# Substitutions in a minibinder against Cas2

The target was the bacterial CRISPR-associated endonuclease Cas2.

Target sequence: MYAIAYDLNTDAAERHGAWAKIARVLESHGFCRQQGSVFYGDENTSAMTCARAVLELYDKYPWFWEVVRDMRMLRISEQDDLLAIVPNRLRLDQQDAA

Starting binder sequence: SDVEEFLEEIREMLEDDSEDNKEFLRVIRGILEAAMRNGANIEMAMKKVEALARQFAREMREARERRAQQ

Structure prediction before any mutation:
């Protein structure tokens, strides 16, 4: 599975409505927003999927060079909720004791 | 041109003429052409594309190795 994470120049992004436009392109390639500017694909996404999405952004939006400060392709074999690292008994005891 | 020489270096890095590698070369050419049209720093764009190409080549090599073991 692959994800795309990016960071934008805030002023330039606002001028171009970039957040929504970038999200729409990434969603059309099978990515879903997870956190802010982090989009996860599914089990069928590949490095080529990421490359095609990025090309569409560069091709469709001439301003994209101005807006993007960083964009990364992340290979994800497994993910975990860091709060799940705490044993469930300990977490439930803390919540119930309140 | 500098762009054509750069793309030839990437083609050699990819090792073969698979359809995925051919499509990837078209993708990165498109990115560099967009950079030129928009007056972007082409040297910086080439550096970013080179990093992407190295990651892509690794992924394609690993995929080939997985298929060969099945």
């Amino acid at each position: 599975m692959y994800a795309i994470a990016y960071d934008l120049n805030t002023d330039a992004a606002e001028r171009h409505g970039a957040w929504a436009k970038i999200a729409r392109v990434l969603e059309s390639h099978g990515f879903c927003r997870q956190q802010g500017s982090v989009f996860y694909g599914d089990e069928n996404t590949s490095a080529m999927t990421c490359a095609r999405a990025v090309l569409e952004l560069y091709d469709k939006y001439p301003w994209f060079w101005e807006v993007v400060r960083d964009m990364r392709m992340l290979r994800i074999s497994e993910q975990d909720d860091l709060l799940a690292i705490v044993p469930n008994r300990l977490r439930l005891d803390q919540q119930d004791a309140a | 041109s500098d762009v054509e020489e750069f793309l030839e270096e990437i083609r050699e890095m990819l090792e073969d003429d698979s359809e995925d590698n051919k499509e990837f070369l078209r993708v990165i050419r498109g990115i560099l052409e967009a950079a030129m049209r928009n007056g972007a720093n082409i040297e910086m764009a080439m550096k970013k594309v080179e990093a992407l190409a190295r990651q892509f080549a690794r992924e394609m090599r690993e995929a080939r190795e997985r298929r060969a073991q099945q």

All structures and effects reported here were predicted by computation, and none was measured.

## Round 1: D20G, A34E, A40F

Against the starting design, the initial baseline, the predicted effect of D20G, A34E and A40F was negative. Binder Asp20 had grazed target Met48, while Ala34 and Ala40 had rested against target Tyr58 and Trp65. The variant could not be placed reliably, perhaps because larger side chains crowded these aromatic rings.

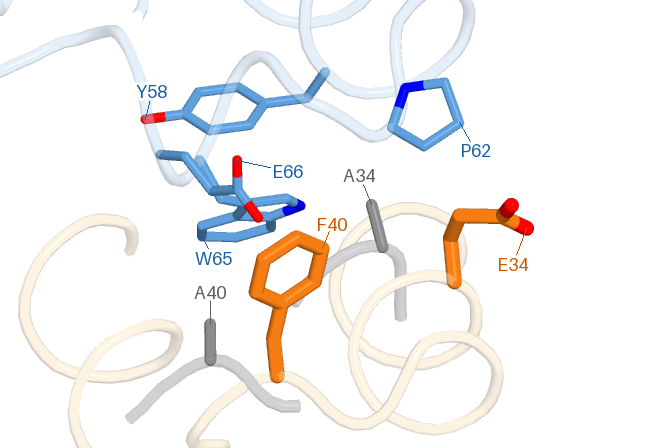
A34E and A40F near target Tyr58, Pro62, Trp65 and Glu66, with old side chains gray, new ones orange and target residues blue. Throughout, dashed lines are the polar contacts of just the one model drawn; a bond that most other predictions lack is treated as absent in the text.

## Round 2: E23D, V27I, A40R

E23D, V27I and A40R had a negative predicted effect. In binder helix 2, Glu23 had formed a salt bridge with target Arg52, and Val27 had touched target Ala51 and Leu55. No dependable complex emerged. The shorter aspartate may have fallen short of Arg52, though arginine also brought bulk and charge to the loop beside target Trp65.

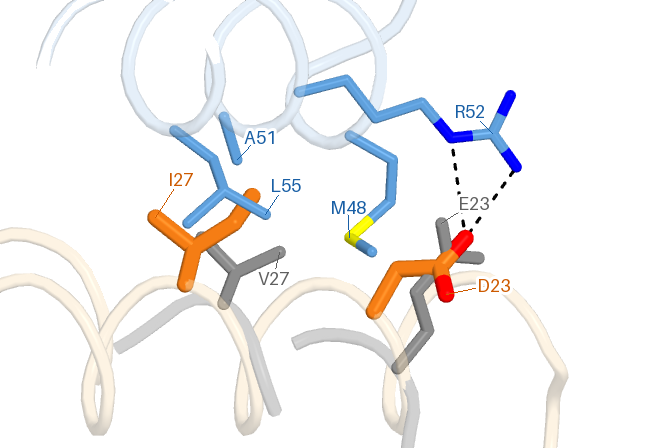
V27I and E23D near target Met48, Ala51, Arg52 and Leu55.

## Round 3: E23R, F56L

The predicted effect was negative for E23R with F56L. The first substitution put a positive charge where the binder had paired with target Arg52. The second removed a helix 3 ring that had covered target Ala47 and Met48. Either could explain why the binding mode became uncertain.

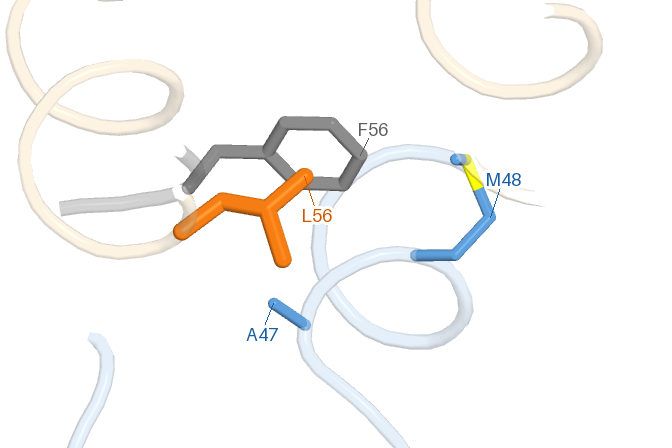
F56L beside target Ala47 and Met48.

## Round 4: A45F, Q55V

A45F and Q55V had an essentially neutral predicted effect, and the baseline was kept. Binder Phe45 retained alanine's contact with target Trp65 and added Tyr58. Binder Val55 gave up glutamine's hydrogen bond to the target Met73 backbone, but still touched that residue and reached Tyr2. Gains and losses may have balanced.

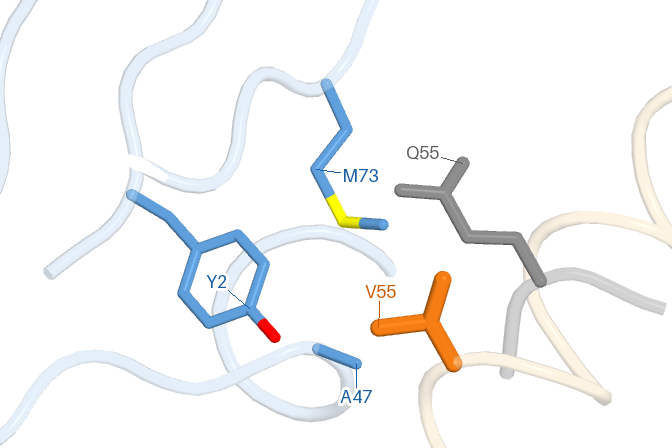
Q55V near target Tyr2, Ala47 and Met73.

## Round 5: I31V, N38E

Combining I31V and N38E gave a negative predicted effect. Binder Ile31 had nestled among target Leu55, Tyr58 and Trp65, and binder Asn38 had met target Pro62. The variant had no trustworthy placement. Valine may have underfilled the hydrophobic patch, or the new charge may have been unwelcome near acidic target Asp59.

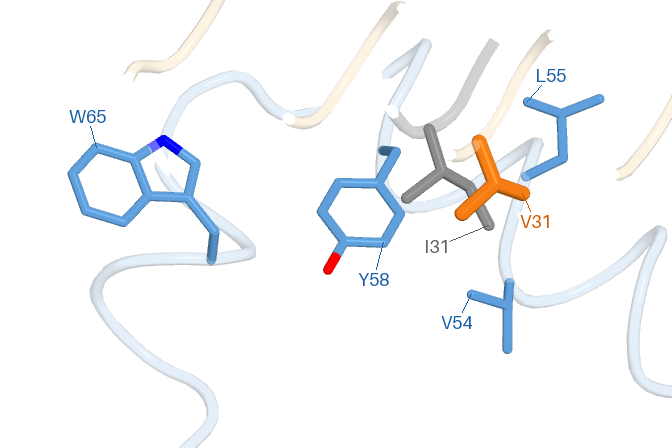
I31V near target Val54, Leu55, Tyr58 and Trp65.

## Round 6: E23D, V27L, G30R

For E23D, V27L and G30R, the predicted effect was negative. These substitutions shortened the binder's salt-bridge partner for target Arg52 and enlarged two helix 2 residues near target Leu55, which Gly30 had only brushed. Crowding was plausible, but the modelled complex was too uncertain to show it.

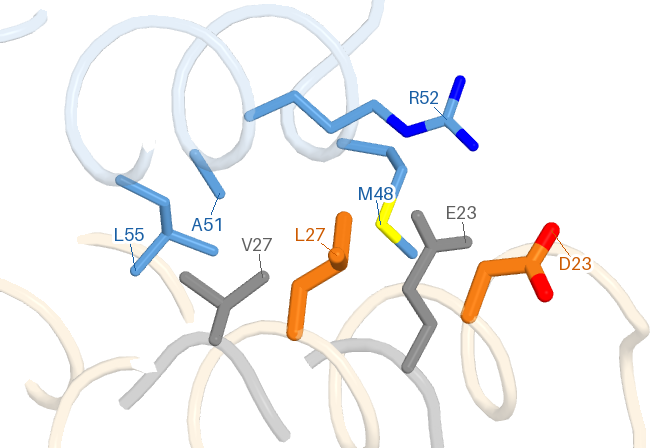
V27L and E23D near target Met48, Ala51, Arg52 and Leu55.

## Round 7: A34W, N38Q, E62M

A negative predicted effect followed A34W, N38Q and E62M. Binder Ala34 and Asn38 had touched target Tyr58 and Pro62, and both grew larger. Methionine could not sustain binder Glu62's salt bridge with target Arg75. Added bulk or the lost charge pair may have left the binder without a clear docking position.

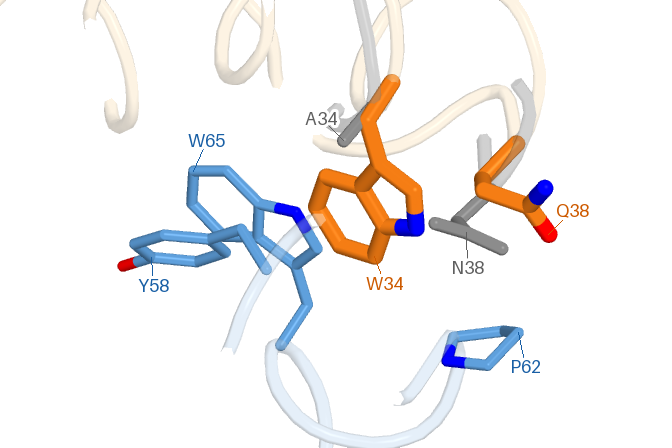
A34W and N38Q near target Tyr58, Pro62 and Trp65, with the variant laid onto the earlier design's pose.

## Round 8: D20F, F24L, I31F

D20F, F24L and I31F produced a negative predicted effect. Binder Phe24 had lain across target Met48 and Ala51, and Ile31 against target Leu55, Tyr58 and Trp65. All three new side chains were hydrophobic, yet no reliable complex formed in the prediction, suggesting that shape mattered as well.

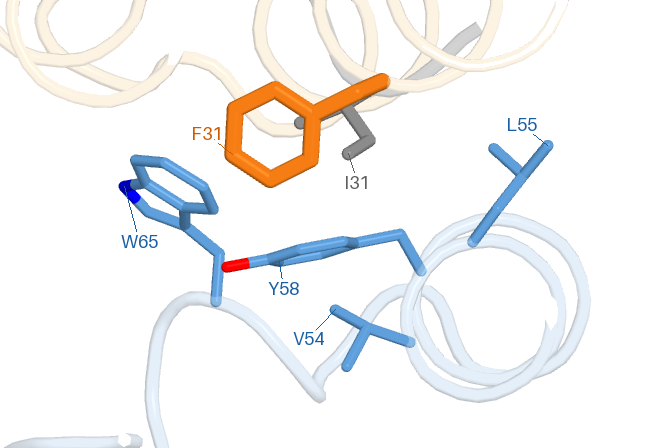
I31F near target Val54, Leu55, Tyr58 and Trp65.

## Round 9: G30I, F56M

With G30I and F56M, the predicted effect was negative. Isoleucine added a branched side chain near target Leu55, and flexible methionine replaced the binder's ring over target Ala47 and Met48. The binder's placement became doubtful, as it had when round 3 also removed Phe56.

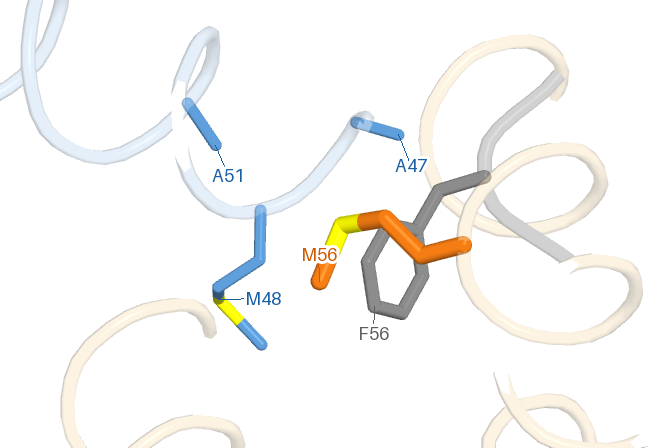
F56M near target Ala47, Met48 and Ala51.

## Round 10: E23S, G30S

The pair E23S and G30S was negative in its predicted effect. Serine at binder position 23 was uncharged and probably too short to reproduce glutamate's contacts with target Arg52 and Met48. No convincing binding mode remained, although the added hydroxyl near target Leu55 could also have contributed.

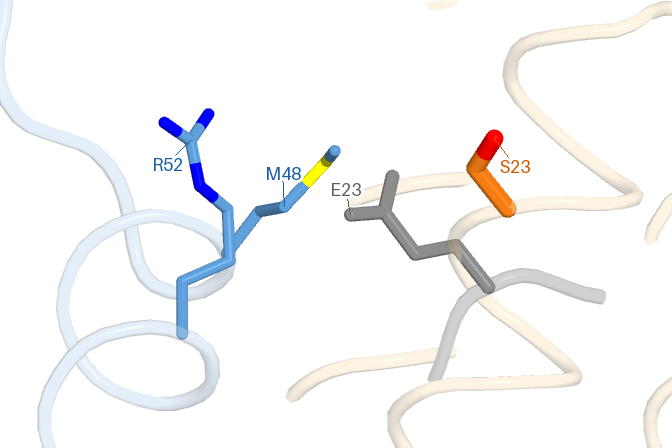
E23S beside target Met48 and Arg52.

## Round 11: E50R, Q55I

E50R and Q55I had a positive predicted effect, and both entered the baseline. Binder Ile55 lost the hydrogen bond to the target Met73 backbone but contacted both Met73 and Tyr2, a plausible fit for a nonpolar side chain. Binder position 50 had no consistent target contact before or after. Valine had made the same contacts as Ile55 in the neutral round 4, so contacts alone did not explain the gain.

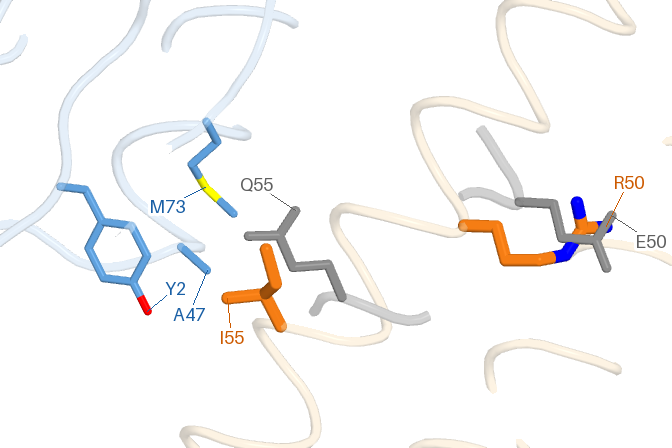
Q55I and E50R, shown with target Tyr2, Ala47 and Met73.

## Round 12: E23D, I31V, F56H

Relative to the new baseline, E23D, I31V and F56H had a negative predicted effect. Binder Ile31 had by then been touching target Val54, Leu55 and Tyr58. Trimming it, shortening the acid facing target Arg52 and placing a more polar ring by target Met48 may each have loosened the fit. The complex could not be modelled with confidence.

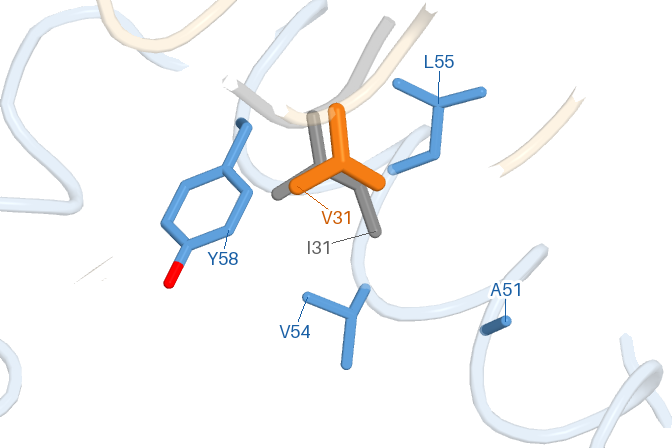
I31V near target Ala51, Val54, Leu55 and Tyr58.

## Round 13: I31Y, A34N, K48E

The predicted effect of I31Y, A34N and K48E was negative. The binder shifted, possibly to accommodate Tyr31, which lost target Val54 and reached Asp59. Binder Asn34 left target Tyr58 and only skimmed Asp59, while Glu48 exchanged lysine's salt bridge to target Asp70 for contact with Tyr58. The salt bridge between binder Arg37 and target Asp59 also disappeared.

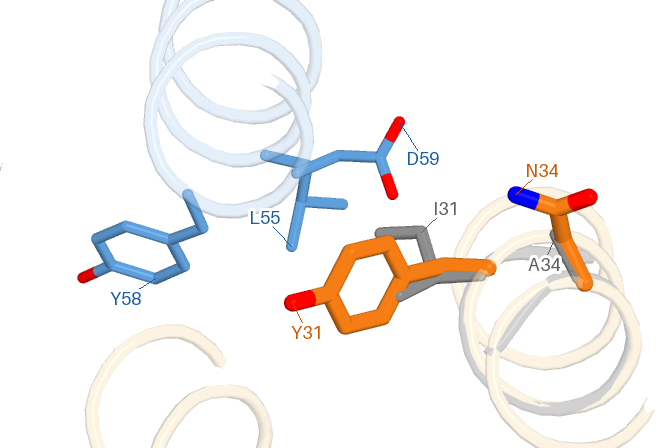
I31Y and A34N near target Leu55, Tyr58 and Asp59, with the old binder laid onto the new pose.

## Round 14: K48I, I55H, A63E

K48I, I55H and A63E had a strongly positive predicted effect, and all were carried forward. Binder Ile48 traded the salt bridge with target Asp70 for nonpolar contact with Trp65, and binder Leu52 gained target Cys50. Binder His55 kept the contacts with target Tyr2 and Met73, while position 63 still had no regular partner. A broader hydrophobic interface may have helped, but no substitution was tested alone.

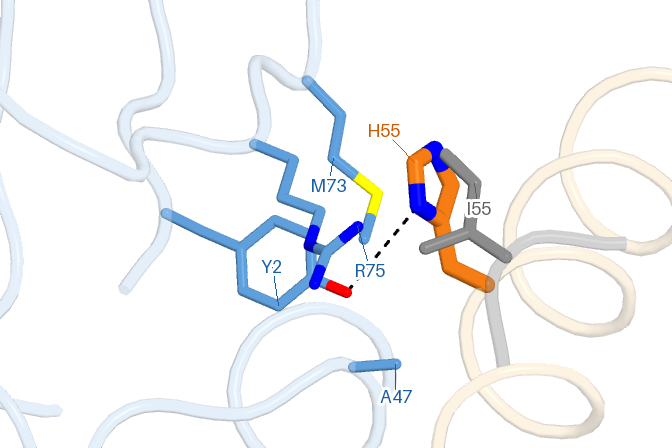
I55H near target Tyr2, Ala47, Met73 and Arg75.

## Round 15: D20E, M44Q, A45P

For D20E, M44Q and A45P, the predicted effect was positive, and the variant became the baseline. Binder Gln44, early in helix 3, preserved methionine's contact with target Trp65 and added hydrogen bonds to Tyr58 and the Trp65 backbone. Binder Pro45 rested against target Tyr58, which alanine had scarcely reached, while Glu20 remained marginal at target Met48. The new hydrogen bonds and closer packing probably contributed.

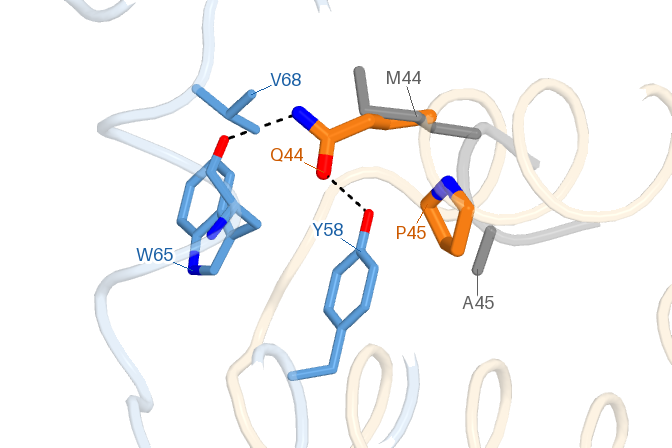
M44Q and A45P near target Tyr58, Trp65 and Val68.

## Round 16: F24V, A34V, Q44R

A strongly negative predicted effect came from F24V, A34V and Q44R, which were not kept. They removed the binder's ring over target Met48 and Ala51, added bulk beside target Tyr58 and Asp59, and replaced the hydrogen-bonding amide of Gln44 with a longer, charged group. Any of these could have caused the loss of a credible binding mode.

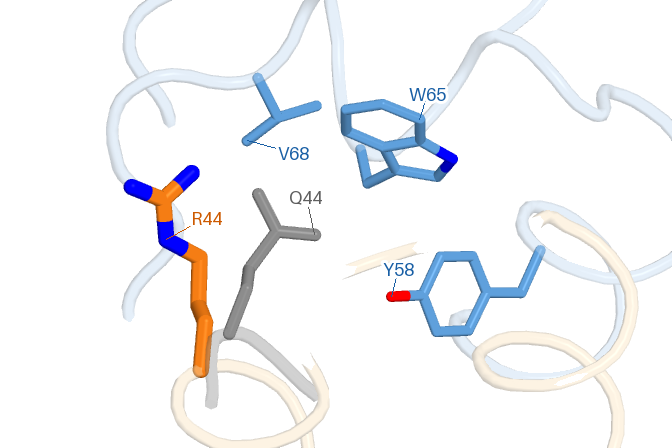
Q44R near target Tyr58, Trp65 and Val68.

## The resulting design

The best design came from round 15. It carried D20E, M44Q, A45P, K48I, E50R, Q55H and A63E, had a confidently modelled interface, and was predicted to be far better than the start.

Final binder sequence: SDVEEFLEEIREMLEDDSEENKEFLRVIRGILEAAMRNGANIEQPMKIVRALARHFAREMREERERRAQQ

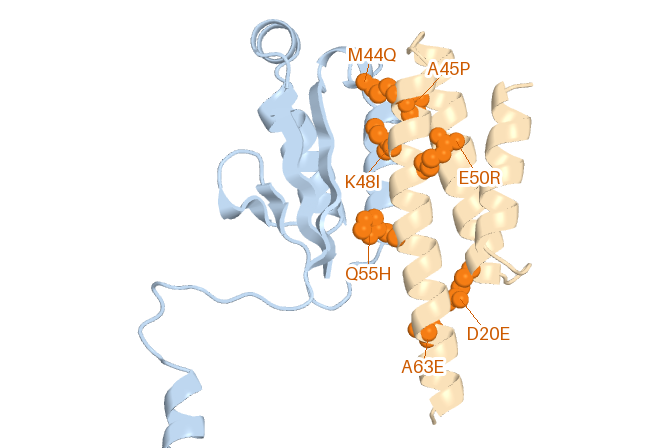
The whole final complex, with the target pale blue, the binder pale orange and side chains that differ from the start as orange spheres.

## What the predictions favored

The predictions favored a closely fitted hydrophobic core against the target helix spanning Ala47 to Asp59. Binder helix 2 supplied aromatic Phe24, branched Val27 and Ile31, and small Ala34 and Ala35. Helix 3 supplied nonpolar Pro45, Ile48, Leu52 and Phe56. Binder position 55 accepted valine, isoleucine or histidine against target Tyr2 and Met73.

Polar contacts bordered this core. The favored design paired binder Glu23 with target Arg52, binder Arg37 with target Asp59, and binder Glu62 with target Arg75. Binder Glu59 hydrogen-bonded to target Tyr2, and binder Asn38 and Gln44 to target Tyr58 and Trp65.

The predictions disfavored variants that shortened or reversed the acid at binder position 23, replaced Phe24 or Phe56, resized Val27 or Ile31, or enlarged Gly30, Ala34 or Ala40. Because substitutions always came in groups, these are patterns rather than isolated effects. Overall, the predictions favored preserving the helix 2 face and adding nonpolar contacts and hydrogen bonds from helix 3 around target Tyr58 and Trp65.